Tuning an antibody against a phage tail protein

The target is a phage tail protein from Roseobacteraceae, or possibly one domain of it. The site consists of several largely polar loops beside a short stretch of strand, and the binder is an antibody Fv.

Target sequence: MPETLITDTGERLLALATGSGAQVEITHIAIGDANGLAYDPSYDQTALVNEIARAPIELQSQVDANSWRVKVSFPATMQQAYVREIGAYDVDGNLVTIWAGLDVEPRQVGVVDYLIDHVLGFSRTAEGLLIVSAPDDETENFRMATTRMLAELAHQQFLQSEAIRAGLSAF

Starting design: VH: QVQLQQSGAELARPGASVKLSCKATGYTFTDHSIQWVKQRPGQGMEWIGAINPNNGNPRYTQKFKGKATLTADKSSSTAFMQLRSLASEDSAVYYCARLDILQPPPLLDYWGQGTTLTVSS VL: QAVVTQESALTTSPGETVTLTCRSSTGAVRTGHQANWVQEKPDHLFTGLIGGTSNRAPGVPARFSGSLIGDKAALTITGAQTEDEAIYFCALTYQGHLVFGGGTKLTVL

Folding the sequences together gives this model.
Amino acid sequence: MPETLITDTGERLLALATGSGAQVEITHIAIGDANGLAYDPSYDQTALVNEIARAPIELQSQVDANSWRVKVSFPATMQQAYVREIGAYDVDGNLVTIWAGLDVEPRQVGVVDYLIDHVLGFSRTAEGLLIVSAPDDETENFRMATTRMLAELAHQQFLQSEAIRAGLSAF
Amino acid sequence: QVQLQQSGAELARPGASVKLSCKATGYTFTDHSIQWVKQRPGQGMEWIGAINPNNGNPRYTQKFKGKATLTADKSSSTAFMQLRSLASEDSAVYYCARLDILQPPPLLDYWGQGTTLTVSS
Amino acid sequence: QAVVTQESALTTSPGETVTLTCRSSTGAVRTGHQANWVQEKPDHLFTGLIGGTSNRAPGVPARFSGSLIGDKAALTITGAQTEDEAIYFCALTYQGHLVFGGGTKLTVL
Repeated sequence: MPETLITDTGERLLALATGSGAQVEITHIAIGDANGLAYDPSYDQTALVNEIARAPIELQSQVDANSWRVKVSFPATMQQAYVREIGAYDVDGNLVTIWAGLDVEPRQVGVVDYLIDHVLGFSRTAEGLLIVSAPDDETENFRMATTRMLAELAHQQFLQSEAIRAGLSAF
Repeated sequence: QVQLQQSGAELARPGASVKLSCKATGYTFTDHSIQWVKQRPGQGMEWIGAINPNNGNPRYTQKFKGKATLTADKSSSTAFMQLRSLASEDSAVYYCARLDILQPPPLLDYWGQGTTLTVSS
Repeated sequence: QAVVTQESALTTSPGETVTLTCRSSTGAVRTGHQANWVQEKPDHLFTGLIGGTSNRAPGVPARFSGSLIGDKAALTITGAQTEDEAIYFCALTYQGHLVFGGGTKLTVL
């Protein structure tokens, strides 16, 4: 399982936000190749081992009070590499979270467009202290609304069937 | 034909510095990292560090921080290792090796012929 | 610091199967350690054989295979040949660094 952690810098930023009423603003996802040598991330890490690209988060959807689904893409025209580490950066360029691990299977970039679709989860103590600064994921929101609409239609169809059955039974 | 051609033998005095080279041919230099290894008789092999030629970003074992400096020149497809403050324990054969990082598990496949460094008082 | 341990020497005969092992001081060797096997022949001739535990380098004979056996990485030579007489090093990855074993001298008589 890949391991995600909040860095010491990320924890310090959350603590400052608690005291000031500010929020930690996540804006970018960076990918790195770790120079080909896998590692488990450390809390005192302030950068990726070898960052190969960084991009603003394109879309976000808040999943619950402490987690966001984020989407960011890297174009097929970038230099070929295998991604072994991913970091989330705030507006000021601080590394807040890092995802890496000895057992992480590297993902290829620079051949086809590479879409990161990832859930950033934080502890309950981060509730209200962190935001992801990106446009709403309208496709995800539409998917969820459509799913609810289909469930409601199925429920209404069930109620109509029960009403017919109950009506036949009264006669 | 991937080849790593290292510079010739070096003889140095204690306290001096030396710069060893590793010229890569037969592949795109910026696509793979270069590893540096020290071998002393009876001591086996020690990893010194690595450099990614694409961004020139080096990594070192703690033992070699401050001792070794890794650089790469894209235009000549050559990696370099500078060793400073030479002492007798720095006498060794030094190798460069390619780590193929465009494989999902990376592959330490091609090695240079080694450069012998002798530090004599 | 992690220590990688190999047999100091092994002897085999042509046609026999021999297995070299690579142990980690930190515990079981796993795929994340990205075990590499390198052959050293006389006059400092180094050739990469195996990377990522089991991926054979191009041009390496099929008799060389890599695996995990128990808590160790292993290099197996199936049908050893006289030209396989060499020193074999393993390297494991720890926190983005490589650590080499002491090497195994393989003698083929």

Numbering runs sequentially along each chain. All structures and binding effects here come from computation, and none has been observed experimentally.

The first candidate changes L to I at heavy position 99, where leucine rests against target G36 and L37. Predicted affinity is lower, so the starting design remains the current lead. No reliable pose emerges, leaving the cause unclear.

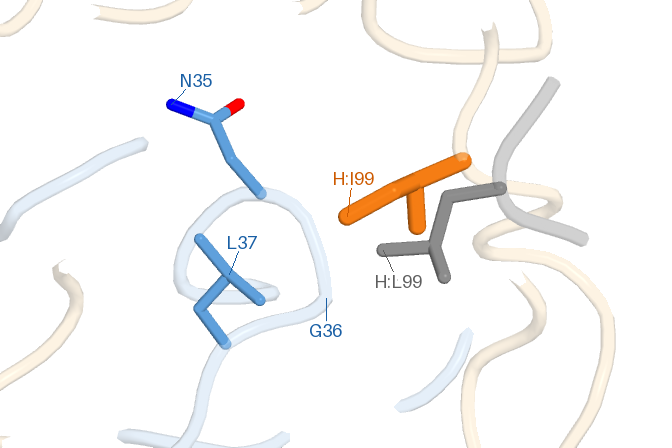
L to I at heavy position 99 near target N35, G36 and L37, with the old side chain gray, the new one orange and target residues blue. Only one of the repeated predictions is pictured each time, with dashes for its possible hydrogen bonds; some don't hold up in repeat predictions, and the text doesn't count them.

Next comes G to D at light position 32, where glycine only grazes target A38, L102 and D103. This comes out ahead in the prediction and becomes the current lead. Aspartate lies against target L102, and light T93 gains contact with target A38, suggesting a closer fit.

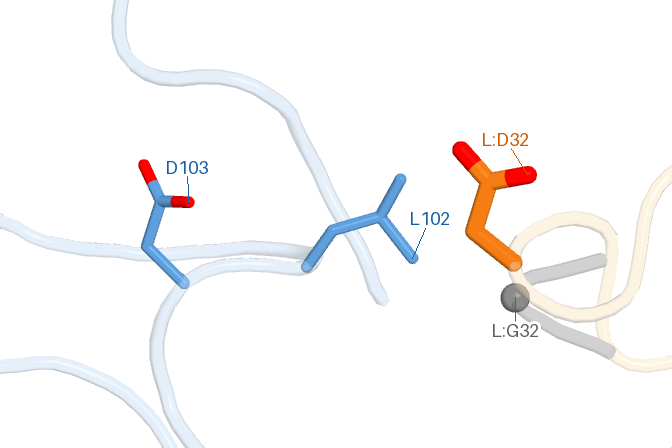
G to D at light position 32, beside target L102 and D103.

P to E at heavy position 104 replaces a proline touching target Y82. The mutation is predicted to improve binding and is kept. Glutamate retains that contact, reaches target P106 and forms a salt bridge with target R84. The charge pairing probably outweighs a lost hydrogen bond between the heavy I101 backbone and that same arginine.

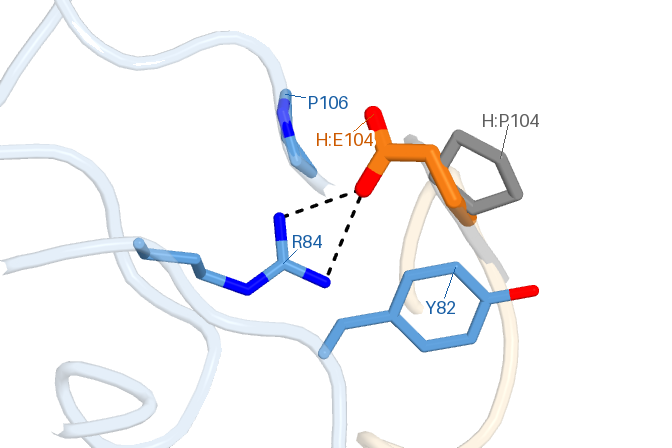
P to E at heavy position 104, with target Y82, R84 and P106.

L to K at heavy position 102 alters a contact with target Q80. Predicted affinity is essentially unchanged, and the current lead stands. Lysine adds a hydrogen bond to that residue's backbone, but heavy N54 loses one to target Q79, so the effects may cancel.

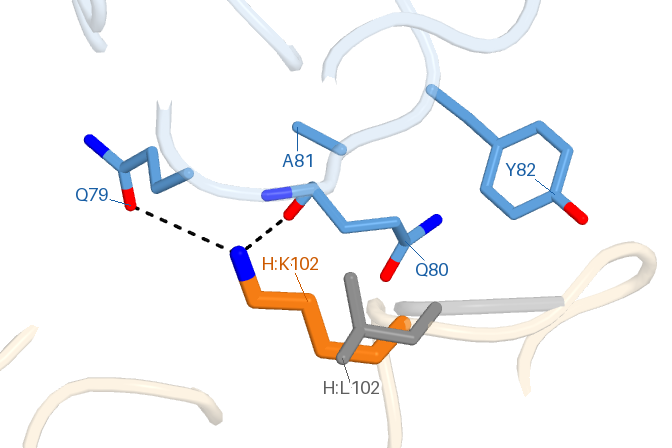
L to K at heavy position 102, along target Q79 through Y82.

The next candidate combines T to V at heavy position 30, N to F at heavy 55, R to Y at heavy 59 and D to R at light 32. On the target, the old residues respectively graze Q79, hydrogen-bond to N50, touch V49 and touch L102. The set is computed to be unfavorable and is dropped. Valine's backbone bonds to target Q79, phenylalanine trades the N50 bond for contact with target I52, and the other two keep their partners. No single mutation can be blamed.

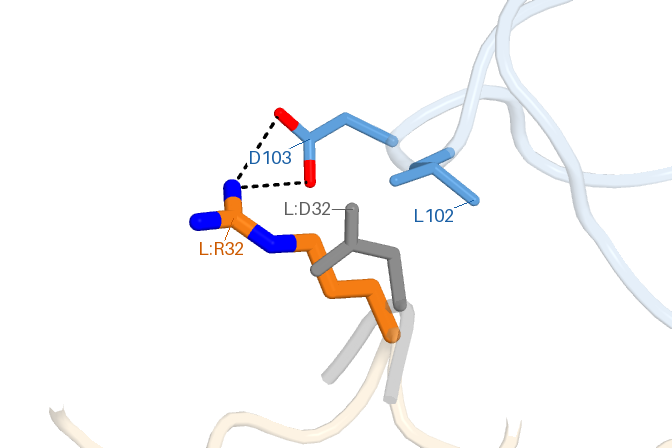
D to R at light position 32, beside target L102 and D103.

D to V at light position 32 changes only the aspartate lying against target L102. It comes out behind in the prediction. Valine touches the same leucine, so the contacts do not explain the preference for aspartate.

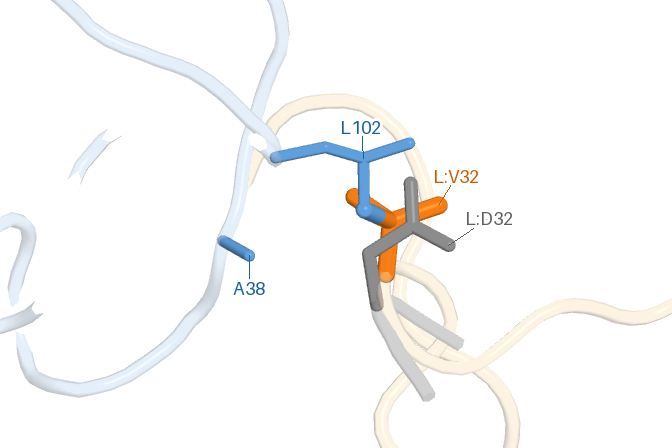
D to V at light position 32, near target A38 and L102.

N to Q at heavy position 55 lengthens an amide side chain bonded to target N50. The prediction is about level, so asparagine stays. Glutamine keeps that bond, adds one to target Q79 and touches target I52. Meanwhile, nearby hydrogen bonds rearrange and heavy I101 leaves target G36, perhaps offsetting the gains.

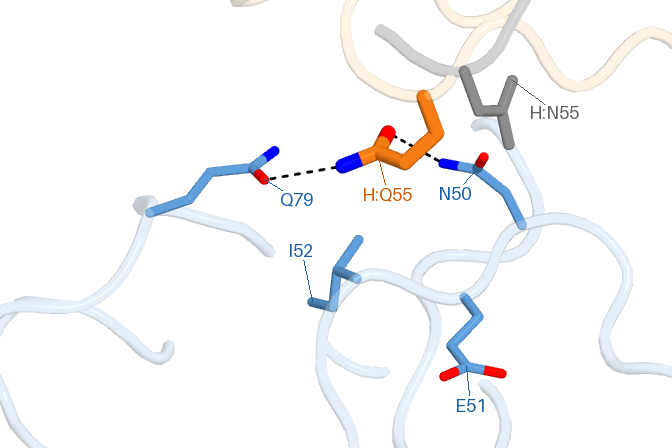
N to Q at heavy position 55, with target N50, E51, I52 and Q79.

Another candidate joins H to Q at heavy position 32, L to K at heavy 102, Q to R at heavy 103 and T to Q at light 93. The histidine has no stable target contact, the leucine touches target Q80, the glutamine skims target Y82 and R84, and the threonine meets target L37 and A38. Predicted affinity is much higher, and all four mutations enter the current lead.

Heavy K102 now hydrogen-bonds to target Q79 and the Q80 backbone. Light Q93 bonds to the target A38 backbone while still touching L37, and heavy Q32 and R103 make little or no contact. Heavy N54 also switches from target Q79 to N50, and heavy N55 gains a bond to the target V49 backbone. This wider polar network may explain the gain, but no mutation can claim it alone, and the lysine by itself made little difference.

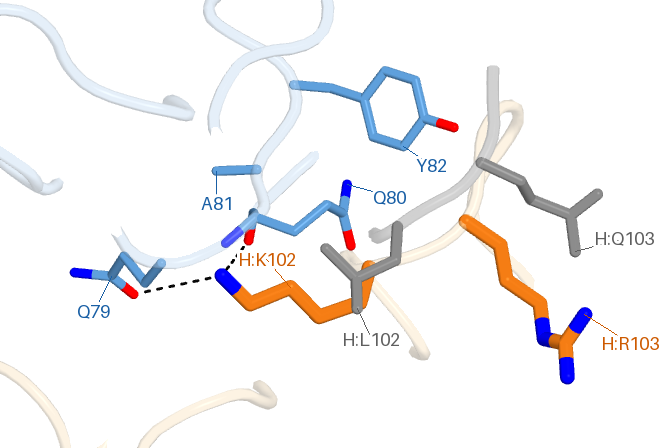
L to K at heavy position 102 and Q to R at heavy 103, along target Q79 through Y82.

N to I at heavy position 54 replaces an amide bonded to target N50 and the E51 backbone. This is predicted to impair binding. Isoleucine only brushes target N50, and its hydrocarbon side chain can make neither bond, which is the likely cost.

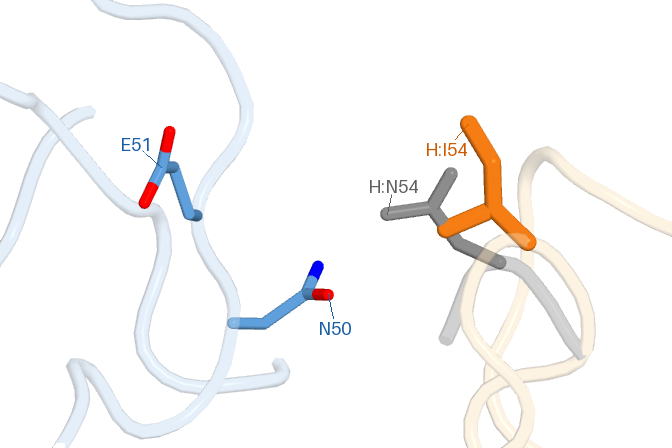
N to I at heavy position 54, beside target N50 and E51.

Nearby, N to L at heavy position 52 changes a residue that touches and hydrogen-bonds to target N35. The candidate comes out far behind in the prediction. Leucine contacts target N35 and N50 without bonding, while heavy N54 loses its bond to target N50 and heavy N55 its bond to the target V49 backbone. The asparagine may therefore help position its whole loop.

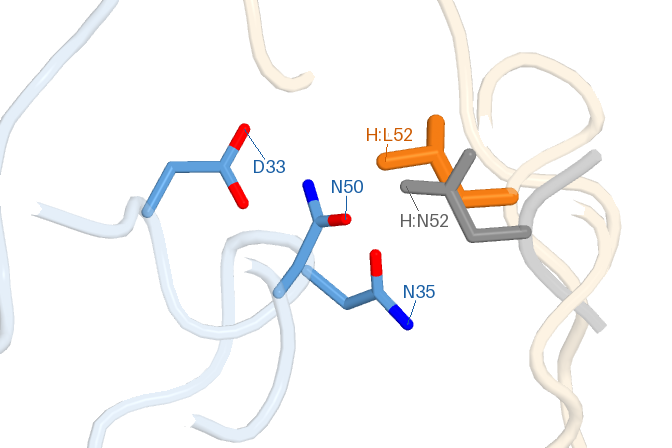
N to L at heavy position 52, with target D33, N35 and N50.

N to L at heavy position 54 revisits the partner of target N50 and the E51 backbone. Predicted affinity is much lower. Leucine settles against target I52, and heavy K102 loses its bond to target Q79. As with isoleucine, a nonpolar side chain seems a poor substitute for the amide's hydrogen bonds.

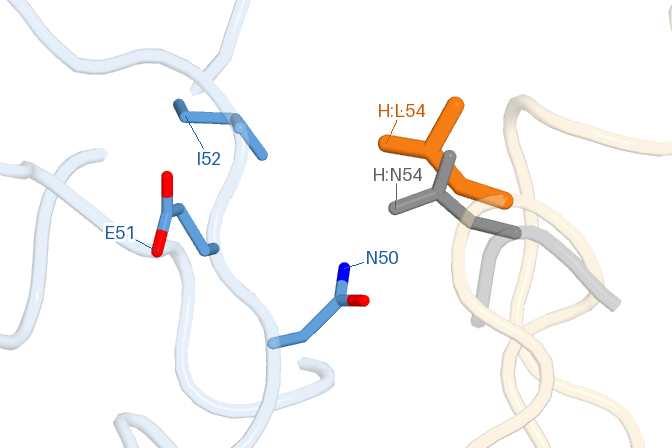
N to L at heavy position 54, near target N50, E51 and I52.

Q to E at light position 34 alters a residue that touches target L37 and bonds to the backbone of target G36 and A38. The change is computed to be unfavorable. Glutamate loses these contacts and only grazes target R84, plausibly because a carboxylate, unlike an amide, cannot donate hydrogen bonds.

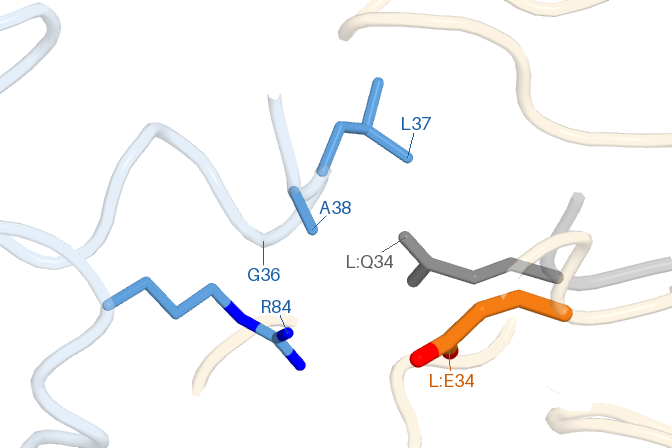
Q to E at light position 34, with target G36, L37, A38 and R84.

Q to S at light position 95 shortens a residue that lies against target Y39 and D40 and bonds to both the backbone and side chain of D40. Predicted affinity is lower. Serine keeps only the backbone bond, probably for lack of reach, and light Q34 loses its hold on target G36 through A38.

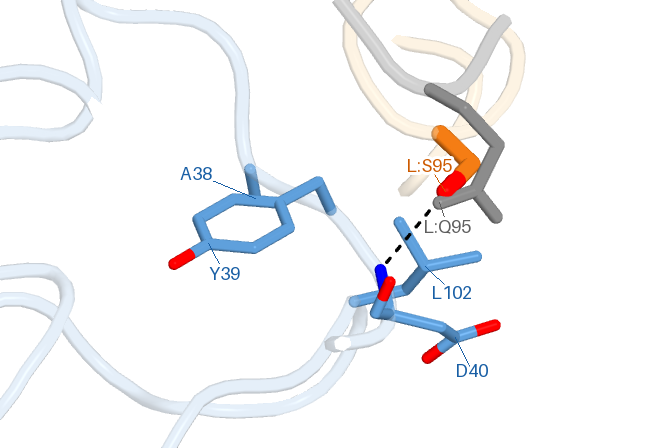
Q to S at light position 95, near target A38, Y39, D40 and L102.

Q to E at light position 95 gives that same partner of target Y39 and D40 a charge. It is predicted to impair binding. Glutamate keeps the backbone bond and touches target L102, but loses the side-chain bond and sits close to the negative target D40, making repulsion a likely cause.

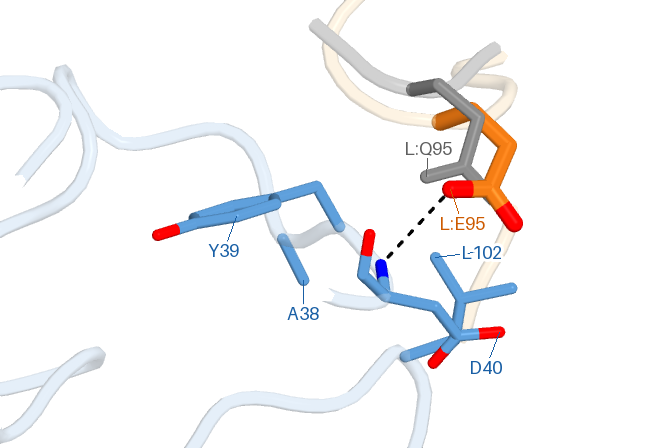
Q to E at light position 95, near target A38, Y39, D40 and L102.

A further candidate combines I to V at heavy position 101, K to V at heavy 102, P to L at heavy 106 and Q to E at light 95. On the target, the isoleucine touches N35 and G36, the lysine bonds to Q79 and Q80, the proline rests on G36, and the glutamine engages Y39 and D40. The combination is computed to be strongly unfavorable. Its pose is too uncertain to interpret, though the light-chain mutation was already unfavorable alone.

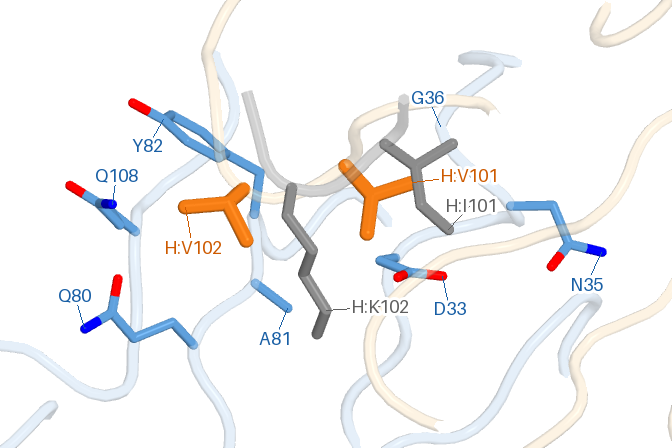
I to V at heavy position 101 and K to V at heavy 102, with target residues including N35, G36, Q80 and Y82.

The best design comes out far ahead of the start in the prediction and has a confidently modelled interface. It carries the new heavy residues Q32, K102, R103 and E104, plus light D32 and Q93.

Final design: VH: QVQLQQSGAELARPGASVKLSCKATGYTFTDQSIQWVKQRPGQGMEWIGAINPNNGNPRYTQKFKGKATLTADKSSSTAFMQLRSLASEDSAVYYCARLDIKREPPLLDYWGQGTTLTVSS VL: QAVVTQESALTTSPGETVTLTCRSSTGAVRTDHQANWVQEKPDHLFTGLIGGTSNRAPGVPARFSGSLIGDKAALTITGAQTEDEAIYFCALQYQGHLVFGGGTKLTVL

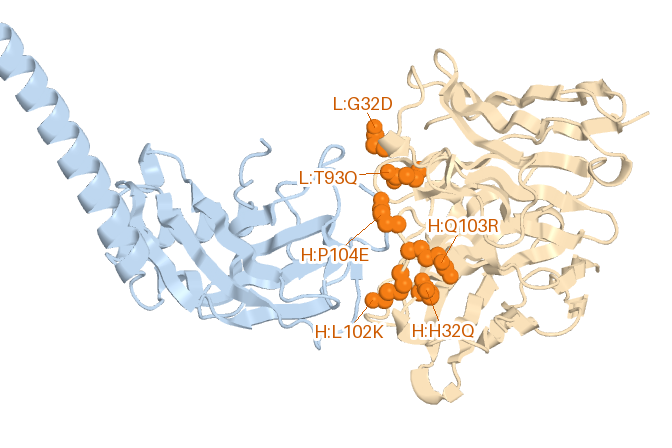
The final complex, with the target pale blue, the binder pale orange and side chains that differ from the start as orange spheres.

Against this target, the predictions favor amides facing the loops: asparagine at heavy 52 and 54 for target N35, N50 and E51, asparagine or glutamine at heavy 55, and glutamine at light 34 and 95 for target G36 through D40. They also favor glutamate at heavy 104 opposite target R84, and aspartate at light 32 against target L102. Heavy K102 and light Q93 add hydrogen bonds, though their benefit appears only in a set with heavy Q32 and R103. Nonpolar contact centers on target G36 and L37, covered by heavy L99, I101 and P106 and light L98. The predictions argue against hydrophobic replacements at heavy 52 and 54, isoleucine at heavy 99, valine at light 32, acids at light 34 and 95, and shortening light 95 to serine.